Our target is a DUF551 domain-containing protein from Pseudomonas.

Target sequence: MSFWQSIATAPKDGTEIILRRGDRVTSGAWIVWSNSESEFTSTGVYLGMVEYDSGTSWSSWDGGFTDEEPPTHWQPLPKAHAD

Starting minibinder: NELLRLYKKYQKGLSWKQKYIFIRMVKMLRRAGMSIDDLEKFADSLQKLFEKSKGKPVSIEEKLKLFEKVPFEKLNLSERDKRRLFGLIVQFFQ

Predicted complex (target, then binder):
Amino acid sequence: MSFWQSIATAPKDGTEIILRRGDRVTSGAWIVWSNSESEFTSTGVYLGMVEYDSGTSWSSWDGGFTDEEPPTHWQPLPKAHAD
Amino acid sequence: NELLRLYKKYQKGLSWKQKYIFIRMVKMLRRAGMSIDDLEKFADSLQKLFEKSKGKPVSIEEKLKLFEKVPFEKLNLSERDKRRLFGLIVQFFQ
Repeated sequence: MSFWQSIATAPKDGTEIILRRGDRVTSGAWIVWSNSESEFTSTGVYLGMVEYDSGTSWSSWDGGFTDEEPPTHWQPLPKAHAD
Repeated sequence: NELLRLYKKYQKGLSWKQKYIFIRMVKMLRRAGMSIDDLEKFADSLQKLFEKSKGKPVSIEEKLKLFEKVPFEKLNLSERDKRRLFGLIVQFFQ
């Protein structure tokens, strides 16, 4: 079926899909994000990163979904024009 | 919308994680007062480094050179935000 499915059934493995909330439709994927800070010495020498938070999110090319307005439905990405 | 045009212009070849990181960097820099023109210059530099590397490891020195192209003197960024921005650059090239 090429119609919308509940977001609860969406693949969360990074597969590109079509996401929807109301009239907002765009492509995206499930990603793992982290919040980190780079550390430097007082003289500017790089020491590395410290991760202080992490999570998951729907990423869309336009940045159009948020925790407050997440996608509600999805469908597979359409195949390239073959005809 | 100028930000949507910028996102569309610079997304070629990026993974979904990289797209997310790019949007986060742009939003942080815009909030700090960076002009669209300066954002495009930064995005051009980021894209050139991405394309030049072609999946090869990008050195910390190359990431620092990119980071130093940000006009920090014009921006309202805390020292913590600068460390977070560099963190996003590092993650972009992981």

Every structure and outcome that follows is a computed prediction, and none has been checked at the bench.

## Mutant 1: Y20F

We begin with Y20F, and the binder is now predicted to bind far less readily. Binder Y20, on helix 2, lies against target I31, W33, S57 and S59. Phenylalanine lacks only the hydroxyl, yet the mutant cannot be placed reliably, suggesting that this group matters beside the serines. The starting design remains our reference, the best so far.

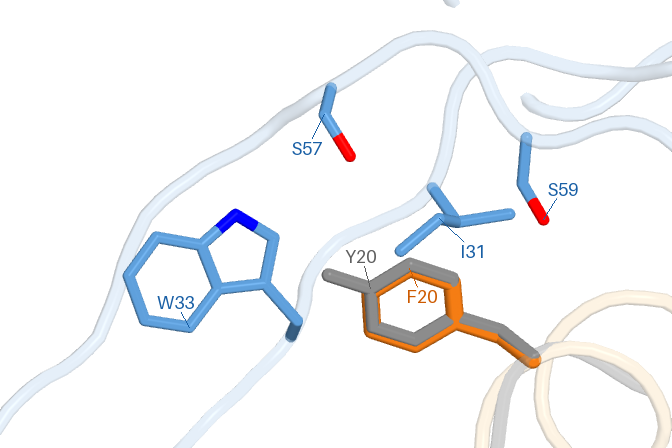
Y20F, with the old side chain gray, the new one orange, and target I31, W33, S57 and S59 blue. Throughout, dashed lines are the polar contacts of just the one model drawn; only those that persist from model to model count as bonds in the text.

## Mutant 2: Q11V and R24Q

For Q11V with R24Q, the computed verdict is strongly detrimental. In the reference, the binder's loop residue Q11 touches target W61, while R24 hydrogen-bonds to target N35 and the S34 backbone. Shorter side chains may not reach these partners, but with no dependable complex, we cannot blame either substitution. We drop both.

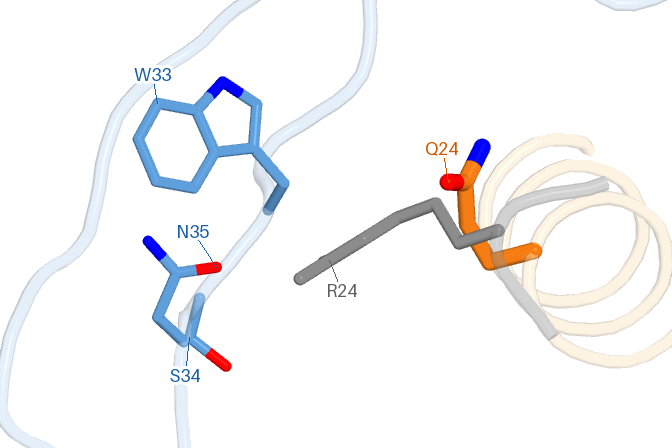
R24Q beside target W33, S34 and N35.

## Mutant 3: L4I and Q91F

The short version for L4I with Q91F: better predicted binding. Binder I4 keeps target D62 as a neighbor and adds W61. On helix 5, position 91 trades hydrogen bonds to target S34 and S36, and contact with M49, for packing against W33 and S34. Elsewhere, binder Y20 gains a hydrogen bond to target S57, and binder G87 loses one to target S38.

An aromatic ring beside tryptophan is a plausible benefit, though the substitutions arrive together. This becomes the reference.

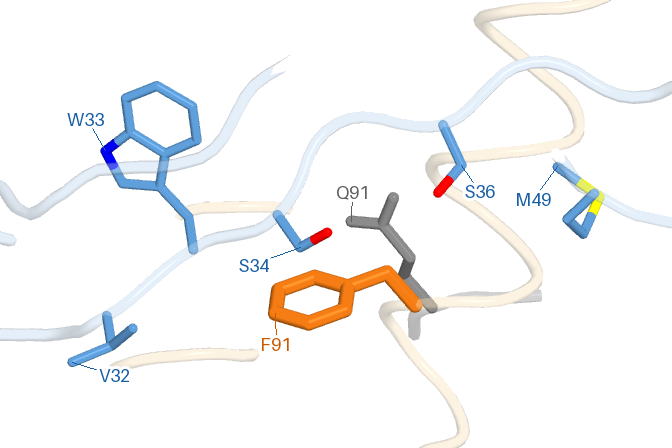
Q91F among target W33, S34, S36 and M49.

## Mutant 4: K27H and I60K

In the prediction, K27H with I60K renders the binder far less sticky. Binder K27 normally hydrogen-bonds to the backbone of target G63, and binder I60 rests on target Y46. Histidine may be too short, or lysine too polar, but no trustworthy arrangement emerges to tell us. The reference stands.

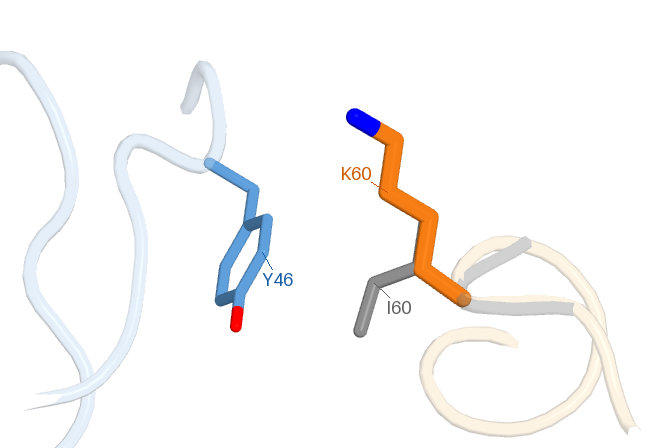
I60K near target Y46, with the mutant laid onto the earlier design's pose.

## Mutant 5: G87A

The binder with G87A is predicted to underperform the reference. Its glycine only grazes target S36 and M49, whereas alanine presses against both, meets E37 and makes a backbone hydrogen bond to S38. Over on helix 2, however, W16 loses its hold on target S59, and Y20 its bond to target S57. Perhaps the added methyl shifts how the whole binder sits. We keep glycine.

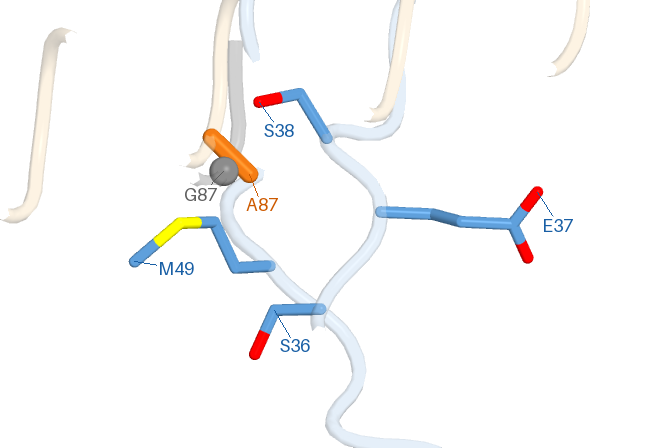
G87A with target S36, E37, S38 and M49.

## Mutant 6: L64K

As modelled, L64K looks like a much worse binder than the reference. Binder L64, on helix 4, sits against target F40, and with lysine there is no convincing complex. A charge probably suits this hydrophobic contact poorly, so leucine stays.

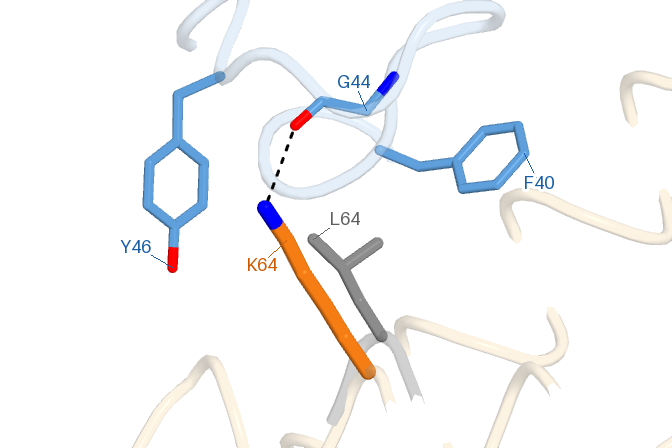
L64K near target F40, G44 and Y46.

## Mutant 7: R80N

Make R80N, and the binder is expected to bind far less readily. Binder R80 merely brushes target E37, yet the mutant has no reliable placement. Losing a positive charge near glutamate might matter, but so faint a contact does not explain so large an effect. We retain arginine.

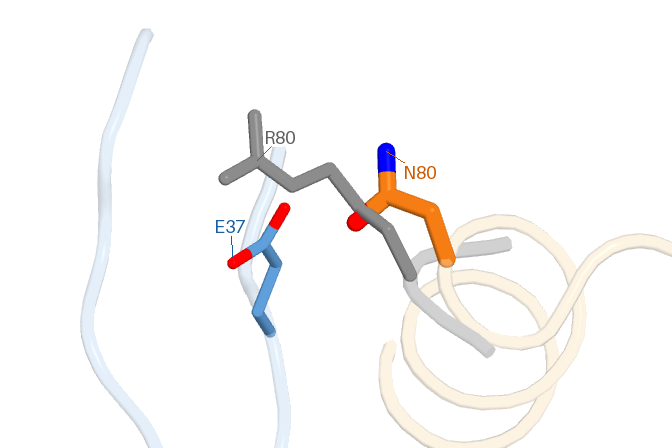
R80N near target E37.

## Mutant 8: I23N and F91Q

Next come I23N and F91Q, and the predicted verdict is detrimental. Binder position 23 exchanges contact with target G63 for a hydrogen bond to the S60 backbone. Binder Q91 gives up target W33 and S34, instead bonding to S36 and touching M49. Further hydrogen bonds appear elsewhere, but apparently do not repay the lost packing. Neither substitution is kept.

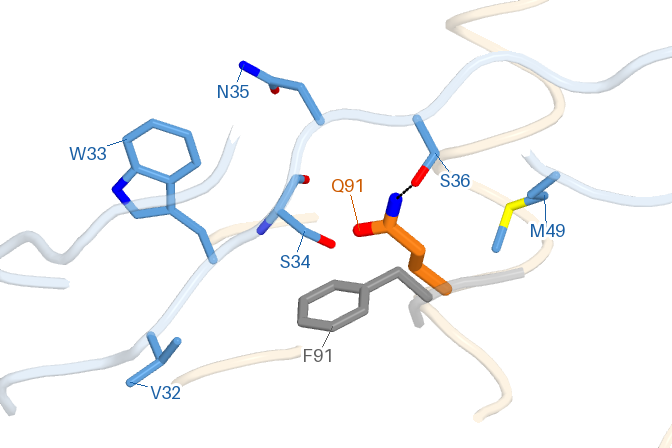
F91Q among target W33, S34, S36 and M49.

## Mutant 9: K27R and D44E

In short, K27R with D44E gives better predicted binding. Binder R27 preserves the hydrogen bond to the backbone of target G63 and also nestles against that residue, as arginine's broad, flat tip can. Binder position 44, on helix 3, makes no lasting target contact before or after. Only arginine shows a new interaction, but we cannot separate their contributions. Both enter the reference.

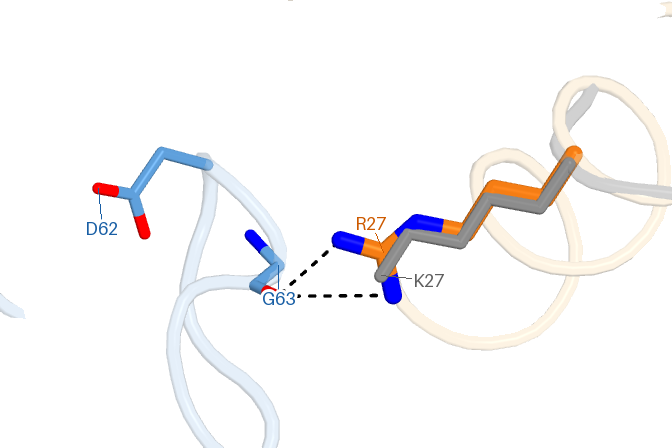
K27R beside target D62 and G63.

## Mutant 10: I60Y and F86S

Together, I60Y and F86S leave the modelled binder much less sticky. Binder Y60 meets target G44 and hydrogen-bonds to the Y46 backbone, replacing isoleucine's packing on Y46. Binder S86 loses the ring's contacts with target S38, F40 and Y46. Uncovering that aromatic patch could be costly, and either substitution may contribute. We discard the pair.

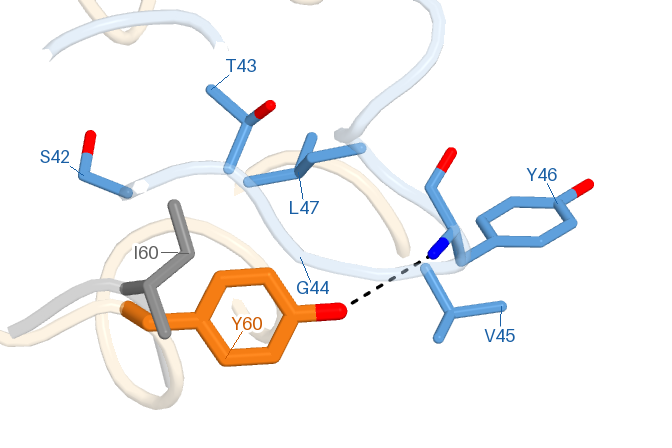
I60Y near target G44 and Y46, with the old binder laid onto the new pose.

## Mutant 11: F86H and L88M

The binder with F86H and L88M roughly matches the reference in predicted binding. Binder H86 still lies against target S38, F40 and Y46 and adds a hydrogen bond to S38, suggesting that another ring can serve here. Binder position 88 loses its faint contact with target N35, while binder R80 gains a salt bridge to target E37. With no clear advantage, the reference is unchanged.

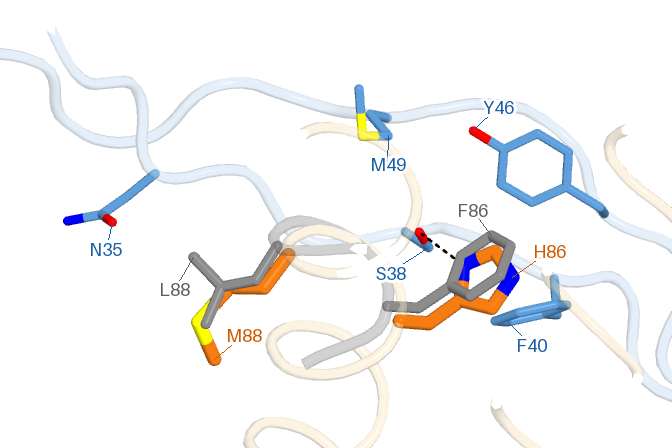
F86H and L88M with target N35, S38, F40, Y46 and M49.

## Mutant 12: K63L

The K63L mutant looks, by computation, like a better binder than the reference. Neither side chain at this helix 4 position steadily touches the target, and the only contact change is that binder Y7 leaves target W61. The contacts do not explain the gain. We take this as the new reference.

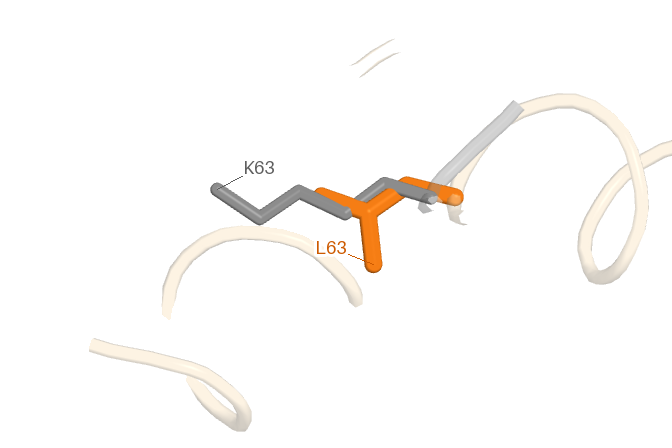
K63L, with no target residue close enough to draw.

## Mutant 13: L64H and R80K

With L64H and R80K, the binder is predicted to bind much less readily, and no credible complex emerges. Histidine brings polarity to the spot that meets target F40, while lysine keeps the charge near target E37 but shortens the reach. Both binder positions have already proved sensitive, so either could be responsible. We keep neither substitution.

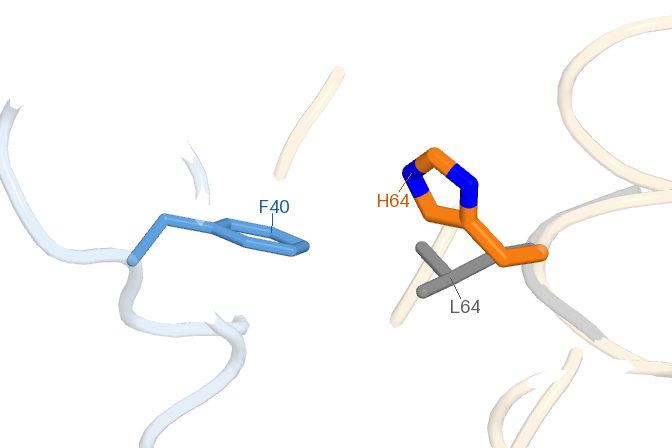
L64H beside target F40.

## Mutant 14: E73K and G87A

For E73K with G87A, the modelled verdict is severely detrimental. Binder loop position 73 has no steady target partner either way. Binder A87 again meets target S36, E37, S38 and M49, and again binder W16 and Y20 lose their bonds to target S59 and S57. That supports the idea of a shifted binder, although the contacts do not explain the larger loss this time. The reference holds.

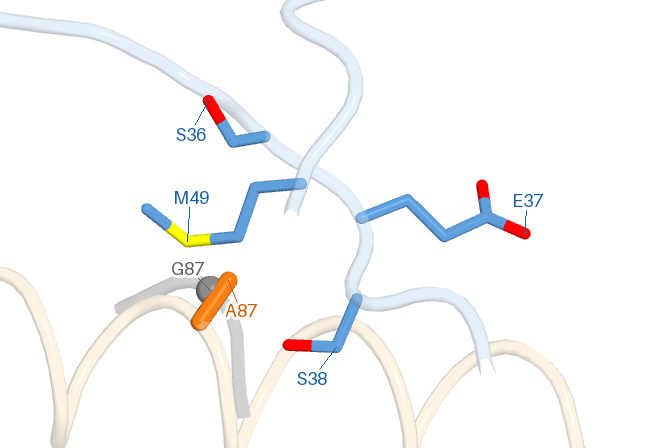
G87A among target S36, E37, S38 and M49.

## Mutant 15: L88Y

The short version for L88Y: far worse predicted binding. Like leucine, tyrosine only skims target N35. But binder R24 loses its hydrogen bond to that residue, and binder R27 and F91 lose packing against target G63 and S34, respectively. The bulkier ring may disturb its neighbors, and we stay with leucine.

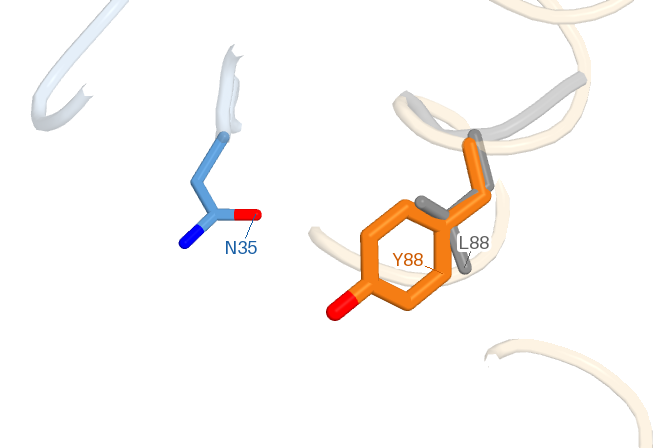
L88Y near target N35.

## Mutant 16: F91Q

On its own, F91Q is predicted to make the binder far less sticky. Glutamine hydrogen-bonds to target S34 and S36, and binder G87 regains its bond to target S38, but the ring's packing against target W33 and S34 disappears. This isolates position 91 and suggests that the packing is worth more than those bonds, perhaps because polar groups must shed water to pair. Phenylalanine stays.

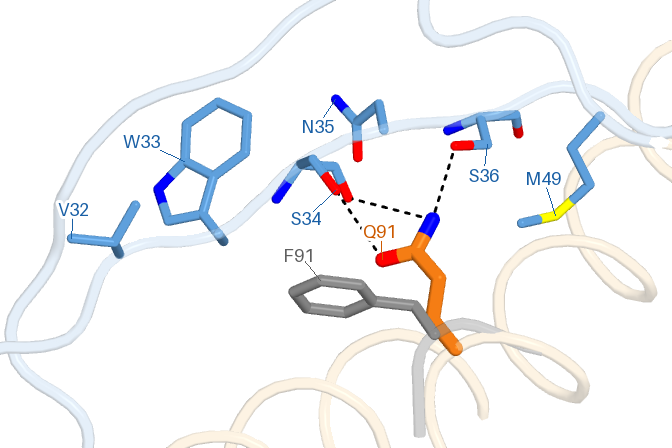
F91Q with target W33, S34, S36 and M49.

## What this target wants

Our best design is mutant 12, carrying L4I, K27R, D44E, K63L and Q91F. It is predicted to bind far better than the start, with a confidently modelled interface.

Final sequence: NELIRLYKKYQKGLSWKQKYIFIRMVRMLRRAGMSIDDLEKFAESLQKLFEKSKGKPVSIEELLKLFEKVPFEKLNLSERDKRRLFGLIVFFFQ

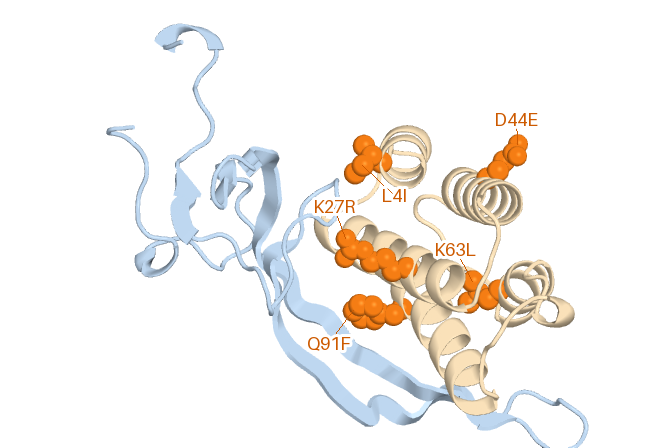
The final complex, with the target pale blue, the binder pale orange and side chains that differ from the start as orange spheres.

The predictions favor an interface carried mainly by binder helices 2 and 5. On helix 2, W16, which we never vary, spreads across target E16, S27 to A29 and S59 to W61. Position 20 favors tyrosine, with its hydroxyl near target S57. Hydrophobic I23 and the long arginines at 24 and 27 complete this face, though we only test those in pairs.

On helix 5, the predictions favor phenylalanine at 91 against target W33, glycine at 87, and probably a ring at 86 over target F40 and Y46. Binder R83 and R84 form salt bridges with target E37, and arginine is preferred at nearby binder position 80. Helix 4 appears to want hydrophobic side chains at 60 and 64 for target Y46 and F40, and favors leucine at 63 for reasons we cannot see.

What should we avoid in the binder? The predictions argue against removing the hydroxyl at 20, putting lysine at 64, adding bulk at 87 or 88, and trading the ring at 91 for extra hydrogen bonds.